Client: What chemical problem does this site pose for a binder?

Consultant: The target is a UBL3-like ubiquitin domain-containing protein from Trebouxiophyceae, possibly just one domain of it. The site mixes hydrophobic side chains on strands with polar loops and several charges. A binder has to cover the greasy part while offering partners to the polar groups around it.

Client: We start with a 68-residue minibinder.

Target sequence: MGANEVAVRFRHTCGVDSGPYPFPLAASISSLKEKLLAEWPAEGPLAGERPASVAEIKLICSGKFLENNVVLGSLKHVLGEPGSDVVVTMHVVLRPPLPAKAPAAPKAKEPESKSCCCIS

Starting binder: SFMERMLAAEVSRLLREARGESPEEQAALVLARFLDRGVSKREMRKFAYLLSGEAARAFRRFIRRYPQ

A model of the two together, with the target as the first chain:
């Protein structure tokens, strides 16, 4: 309902907007992605780009990617603040699906830090 | 020109912070910032040189598809 909700507009890289849709402040980013996927248009420029799952959807707000487990209420100060009457724009980018096995990049930075260097 | 320098610095900062993201995600992050600031499609193109290889190609593709 009113004060516990945020209106979110999804703006795609091709310039198409979805929404705005109301979300409770308790909603997670993953639930925003689920709504976006559920409302994915069957026709138009986005129809051929429908992702297979929410895992392929990234949302950007205020210059930052939003992780799936983030709750909207925790972002009130980042979301451009002036109150729940403001429509928040989140930008949508689709990550490439996993059709190819990872090229050389996966080994570059992410050690399996089971036993960490510093203390052990 | 002043505005262009400010935007170029902001883009460089965004890309440094997004180093672990895919090229497409990096391009989308930059596009999103320009859209938030109301930067025109024509002006955005001037900054494509700040992105590398695949990110630059994704950025140009996004701009091309964007209507205004």
């Amino acid at each position: 309902m009113g004060a516990n909700e945020v209106a979110v507009r999804f703006r795609h890289t091709c310039g198409v907007d979805s929404g705005p849709y109301p979300f409770p402040l308790a909603a997670s980013i993953s639930s925003l992605k689920e709504k976006l996927l559920a409302e994915w248009p069957a026709e138009g420029p986005l129809a051929g780009e429908r992702p297979a799952s929410v895992a392929e959807i990234k949302l950007i707000c205020s210059g930052k990617f939003l992780e799936n487990n983030v709750v909207l209420g925790s972002l009130k100060h980042v979301l451009g603040e002036p109150g729940s009457d403001v429509v928040v724009t989140m930008h949508v980018v689709l990550r490439p699906p996993l059709p190819a096995k990872a090229p050389a990049a996966p080994k570059a930075k992410e050690p399996e830090s089971k036993s960490c260097c510093c203390i052990s | 020109s002043f505005m262009e320098r400010m935007l170029a610095a902001e883009v460089s900062r965004l890309l440094r912070e997004a180093r672990g993201e895919s090229p497409e995600e990096q391009a989308a992050l930059v596009l999103a910032r320009f859209l938030d600031r109301g930067v025109s499609k024509r002006e955005m193109r001037k900054f494509a040189y700040l992105l590398s290889g695949e990110a630059a190609r994704a950025f140009r593709r996004f701009i091309r598809r964007y209507p205004q």

How do they fit together?

Consultant: The structures here, and every effect on binding, come from computation rather than measurement. The binder's second helix lies across the target's Ile60, Phe65, His91 and Val93, while its tail end meets the target's loop at Thr13 and Cys14. Each trial edits the running best and is compared with it.

Client: What do Ala28→Ile and Arg65→Met do?

Consultant: The modelled interface deteriorates sharply, and no reliable pose emerges. Binder Ala28 rests against the target's Val93, where branched isoleucine may not fit. Methionine also cannot form Arg65's salt bridge to the target's Glu49. Either edit could be responsible.

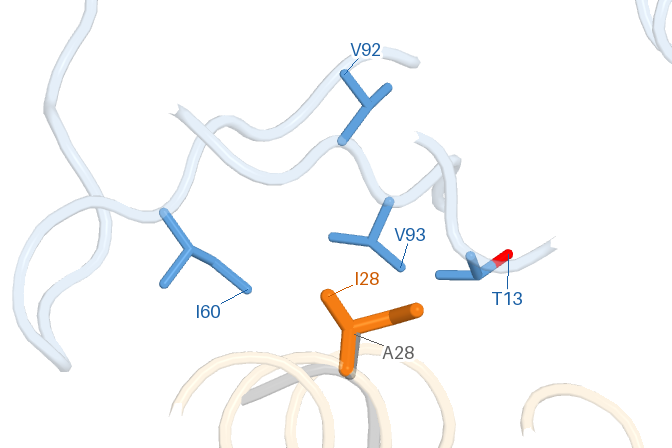
Ala28→Ile overlaid on the earlier pose, with the old side chain gray, the new one orange, and target residues including Ile60 and Val93 blue. The close-ups each come from a single predicted structure, whose polar contacts are dashed; the description keeps to bonds found in a majority of the models.

Client: And Leu31→Met with Arg65→Trp?

Consultant: That pair is predicted to bind far more weakly, with no dependable placement. In the running best, Leu31 touches the target's Thr13, and Arg65 meets its Cys14 and Glu49. Tryptophan brings bulk without the positive charge, a plausible cost, though the methionine may contribute.

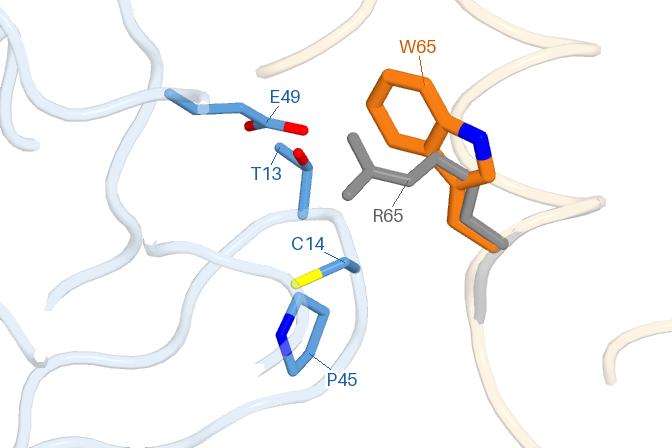
Arg65→Trp overlaid on the earlier pose, near the target's Cys14 and Glu49.

Client: What about Leu29→Ala alone?

Consultant: It is predicted to destabilize the complex greatly. Leucine spans the target's Ile60, Gly63 and Phe65, whereas alanine reaches only Phe65. This hydrophobic patch apparently needs a side chain large enough to cover it.

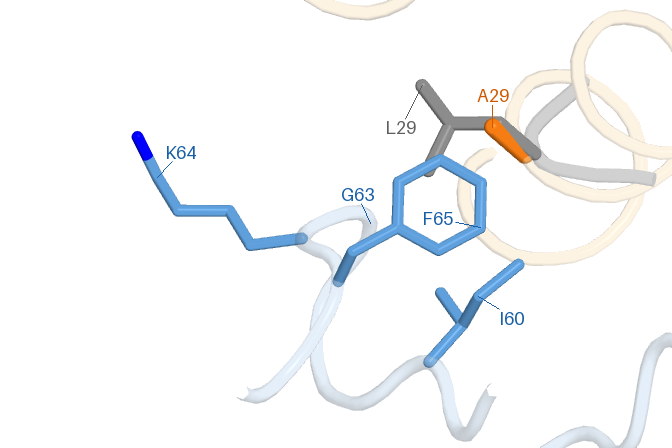
Leu29→Ala beside the target's Ile60, Gly63 and Phe65.

Client: How do Leu31→Ile and Asp36→Met fare?

Consultant: They come out far behind in the prediction, and the binder's position becomes uncertain. Methionine is a poor substitute for Asp36's hydrogen bond to the target's His91, and isoleucine moves a branch closer to the backbone beside the target's Thr13. Their effects cannot be separated.

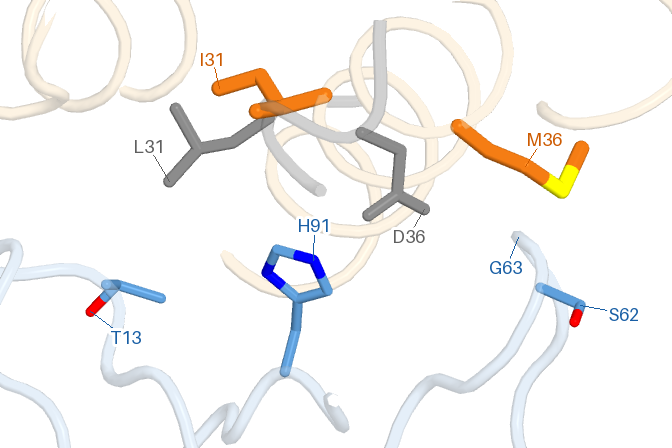
Asp36→Met and Leu31→Ile with the target's His91 and Thr13.

Client: Suppose we make Glu25→Asn and Leu35→Ile.

Consultant: Predicted binding diminishes. Binder Glu25 forms salt bridges with the target's Lys58 and Arg95; neutral asparagine makes a hydrogen bond to Lys58 instead and still touches Phe65. Ile35 keeps leucine's contact with the target's His91 and adds Arg11. Elsewhere, binder Glu21 loses its bridge to Lys58, and Tyr66 leaves the target's Cys14. Lost charge pairing is a likely cause.

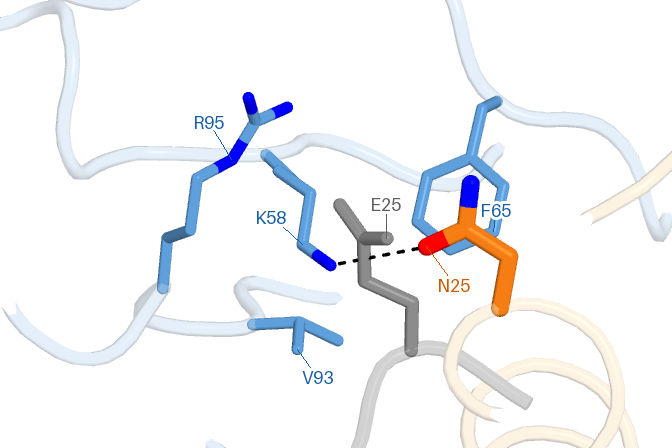
Glu25→Asn among the target's Lys58, Phe65 and Arg95.

Client: What happens with Glu24→Lys and Ala28→Gly?

Consultant: The modelled interface improves, making this the running best. Glu24 only grazes the target's Val93 and Pro96, but lysine lies against its Leu94 and hydrogen-bonds to that residue's backbone. Glycine gives up Ala28's packing on Val93, perhaps letting the helix settle closer. This trial cannot divide the credit.

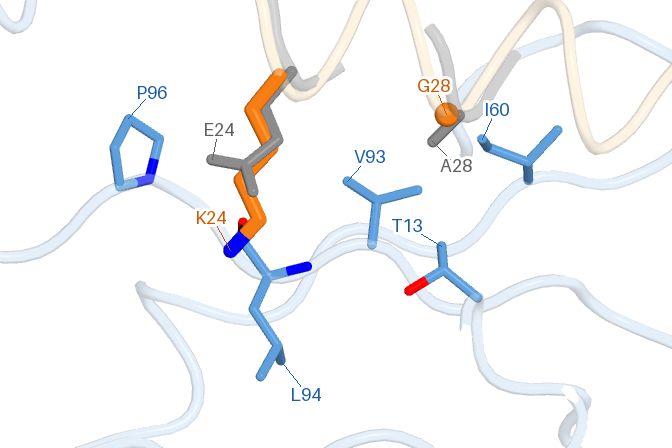
Glu24→Lys and Ala28→Gly facing the target's Ile60, Val93, Leu94 and Pro96.

Client: From there, Lys24→Leu and Tyr66→Leu?

Consultant: This variant is predicted to bind more weakly. Leu24 loses the hydrogen bond to the target's Leu94 and merely brushes that stretch. In the binder's tail, Tyr66 covers the target's Thr13, Cys14 and Gly15, while leucine retains only Cys14. Binder Asp36 gains packing on the target's His91, but Glu21's bridge to Lys58 goes. Both edits shed contacts, so both may matter.

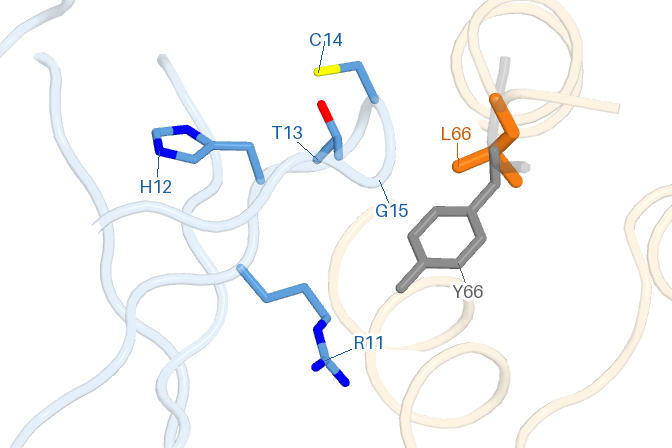
Tyr66→Leu near the target's Thr13, Cys14 and Gly15.

Client: How about Ser22→His with Pro23→Val?

Consultant: A large loss of binding is predicted, without a trustworthy pose. Binder Ser22 just skims the target's Pro96, and Pro23 has no lasting contact, so the contacts explain little. These residues lead into the second helix and may help position it.

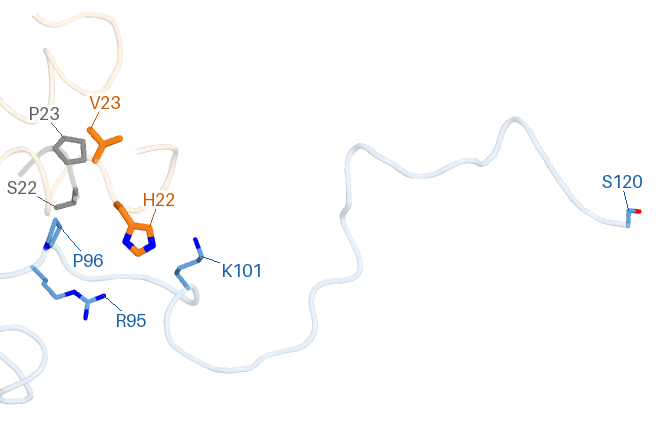
Ser22→His and Pro23→Val with the target's Arg95 and Pro96.

Client: And Pro23→Asp with Leu31→Ile?

Consultant: The prediction puts them well behind and cannot place the binder reliably. Replacing proline may loosen the start of the helix, while isoleucine may fit the target's Thr13 less well than leucine. Both edited positions have featured in other unfavorable pairs, so neither is singled out.

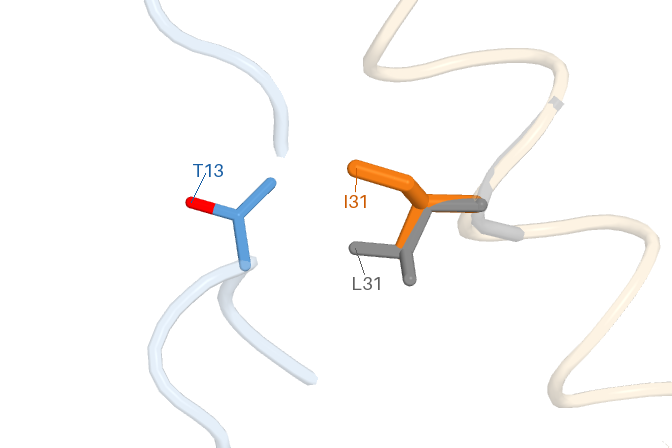
Leu31→Ile overlaid on the earlier pose, next to the target's Thr13.

Client: What comes of Glu25→Val and Leu31→Ala?

Consultant: They are predicted to destabilize the complex severely, leaving its arrangement unclear. Glu25 lies along the target's Lys58, Phe65 and Arg95 and pairs with Lys58's charge, which valine cannot do. Alanine also offers less surface to the target's Thr13. Either loss could count.

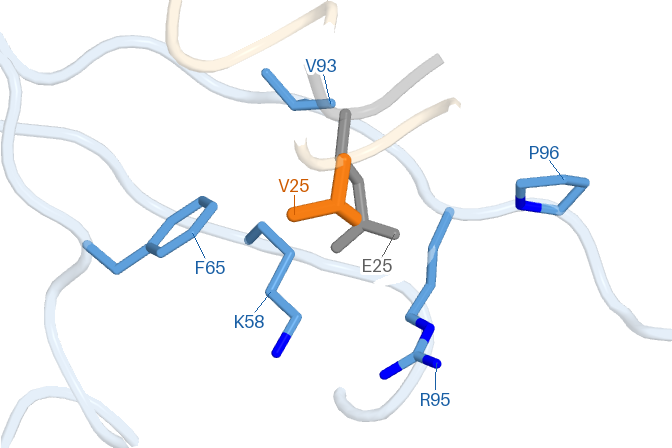
Glu25→Val near the target's Lys58, Phe65 and Arg95.

Client: What about Glu43→Arg and Tyr66→Ala?

Consultant: The modelled interface deteriorates. Position 43, in the binder's third helix, has no persistent target contact with either residue. Ala66 scarcely reaches the target's Thr13 and Gly15, which tyrosine covers along with Cys14. Losing the broad ring is the likelier explanation, although the charge reversal could act indirectly.

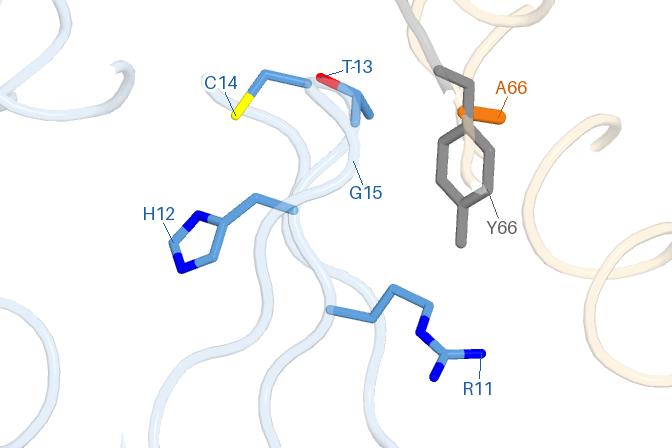
Tyr66→Ala beside the target's Thr13, Cys14 and Gly15.

Client: And Phe34→Leu with Gly53→Pro?

Consultant: Together they are predicted to boost binding, and both join the running best. Neither position, in the binder's second and fourth helices respectively, holds a steady target contact before or after. The contacts don't explain this gain; a change in the binder's own packing or rigidity is one possibility.

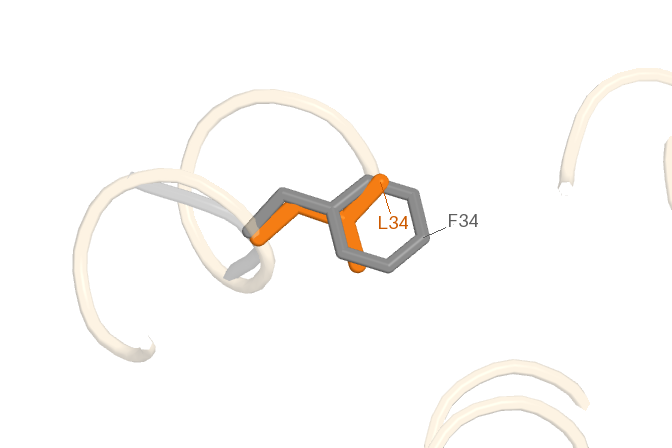
Phe34→Leu, with no target residue close enough to be drawn.

Client: What does Gly28→Ala do by itself?

Consultant: It comes out far behind in the prediction. Glycine hardly touches the target's Ile60 and Val93, whereas alanine packs against Val93. Binder Glu25 even gains a salt bridge to the target's Arg95, and Leu29 a contact with its Lys64. Extra contacts need not mean a better fit: the methyl group may prop the helix away from the strands. This isolates a preference for glycine, consistent with the isoleucine trial.

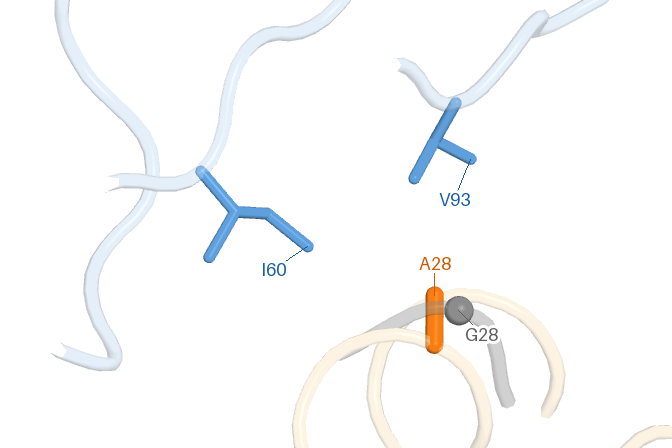
Gly28→Ala opposite the target's Ile60 and Val93.

Client: And Ser22→Pro?

Consultant: Predicted binding falls steeply. Serine's light touch on the target's Pro96 disappears, as does binder Glu21's salt bridge to Lys58. Binder Glu25 gains packing and a bridge with the target's Arg95, and Arg33 a hydrogen bond to the backbone of its Ser62, without making up the loss. Since the histidine variant also fell behind, this loop may rely on serine's small, polar character for its shape.

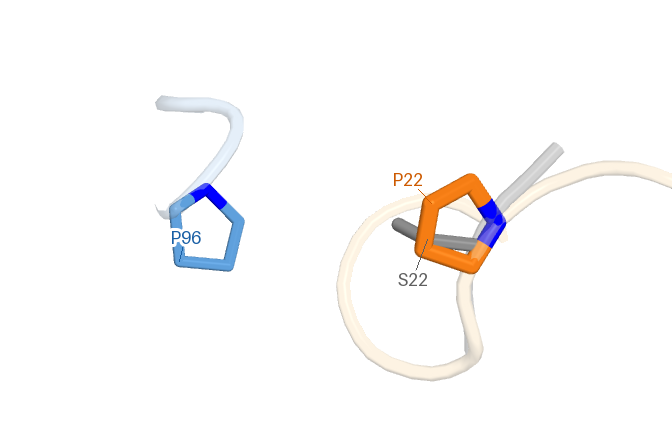
Ser22→Pro near the target's Pro96.

Client: How does Glu21→Ala do alongside Gly28→Ala?

Consultant: The pair is predicted to bind much more weakly. Binder Glu21 bridges to the target's Lys58 and leans on its Phe65; alanine does neither. Ala28 again meets the target's Val93. Because Gly28→Ala is so costly alone, this says little about Glu21's own worth.

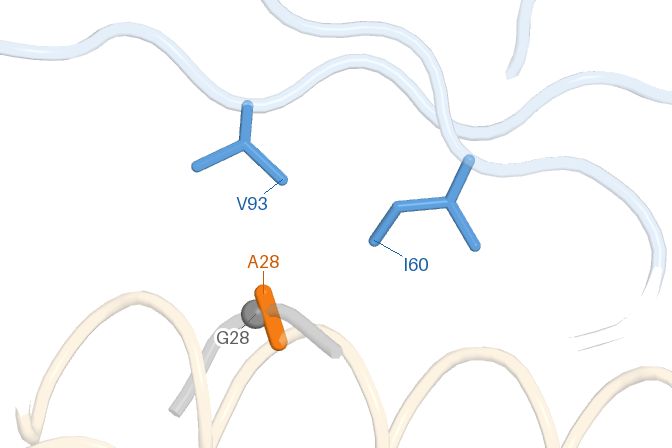
Gly28→Ala with the target's Ile60 and Val93.

Client: What about Leu31→Gln?

Consultant: It is predicted to stabilize the complex and is carried forward. Glutamine keeps leucine's packing on the target's Thr13 and adds a hydrogen bond to that residue's backbone. Its amide probably suits this polar edge, offering a partner that the methionine, isoleucine and alanine tried here could not match.

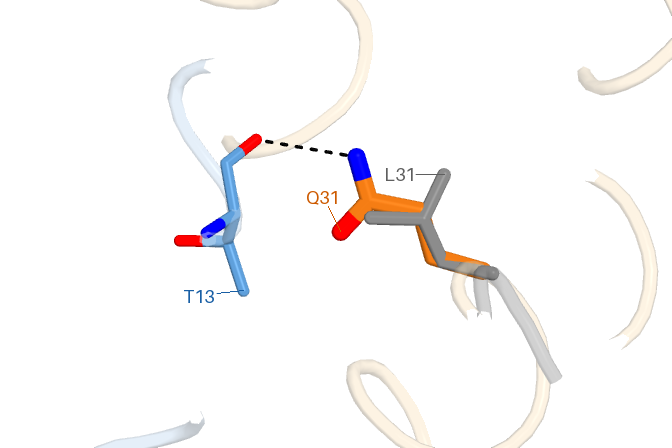
Leu31→Gln beside the target's Thr13.

Client: And Ala32→Gly with Leu35→Ser?

Consultant: The modelled interface deteriorates greatly, with no convincing pose. Binder Ala32 sits against the target's Ile60 and His91, and Leu35 also covers His91. Shrinking both probably strips away packing, and another glycine may weaken the helix. The individual costs are unknown.

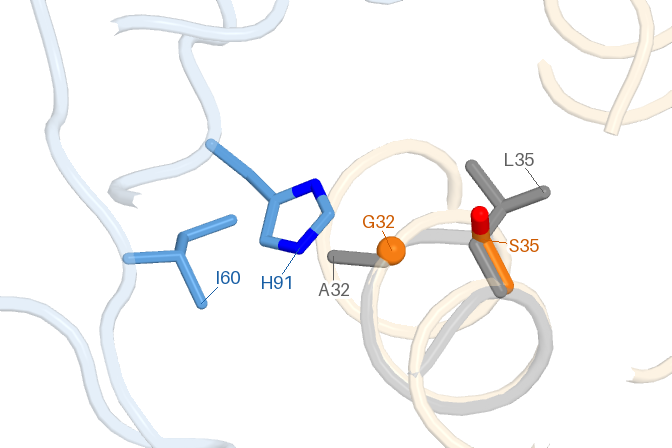
Ala32→Gly and Leu35→Ser overlaid on the earlier pose, by the target's Ile60 and His91.

Client: What does Glu25→Asp do?

Consultant: It is predicted to diminish binding drastically, and the placement becomes unreliable. Aspartate keeps the charge but is one carbon shorter, so it may be unable to pair with the target's Lys58 while lying along its Phe65 and Arg95. With the asparagine and valine variants, this suggests that reach matters here and charge alone is insufficient.

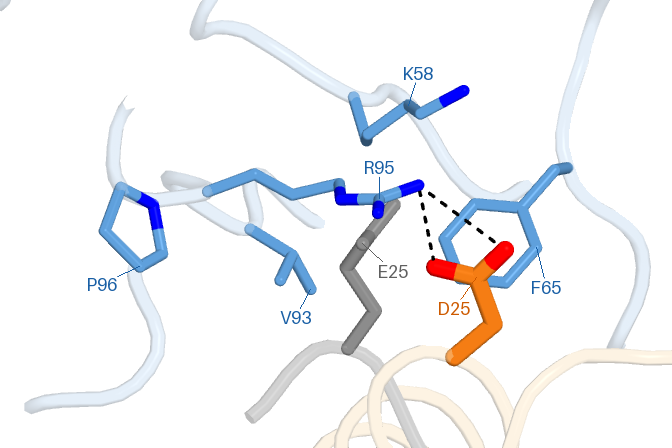
Glu25→Asp among the target's Lys58, Phe65 and Arg95.

Client: Which design is best overall?

Consultant: The one carrying Glu24→Lys, Ala28→Gly, Leu31→Gln, Phe34→Leu and Gly53→Pro. It comes out far ahead of the start in the prediction, with a confidently modelled interface.

Final binder: SFMERMLAAEVSRLLREARGESPKEQAGLVQARLLDRGVSKREMRKFAYLLSPEAARAFRRFIRRYPQ

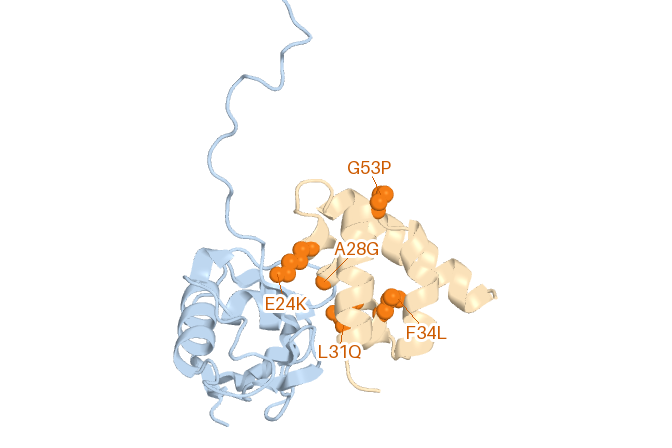
The final complex, with the target pale blue, the binder pale orange, and side chains that differ from the start as orange spheres.

Client: So what does this target want from a binder?

Consultant: The predictions favor a close-fitting helix with polar partners at its edges. Single edits give the clearest guidance: leucine at binder position 29 to cover the target's Ile60 and Phe65, glycine at 28 opposite Val93, glutamate at 25 for Lys58, glutamine at 31 for the Thr13 backbone, and serine at 22 in the approaching loop.

Paired edits give softer support to binder Lys24 at the target's Leu94 backbone, to Ala32, Leu35 and Asp36 around its His91, to Arg65 at its Glu49, and to Tyr66 over its Thr13 to Gly15. Binder Leu34 and Pro53 are favored together for reasons that remain unclear.

The predictions argue against adding bulk at binder position 28, trimming 29 or 66, shortening or neutralizing 25, and disturbing the lead-in to the second helix at 22 and 23.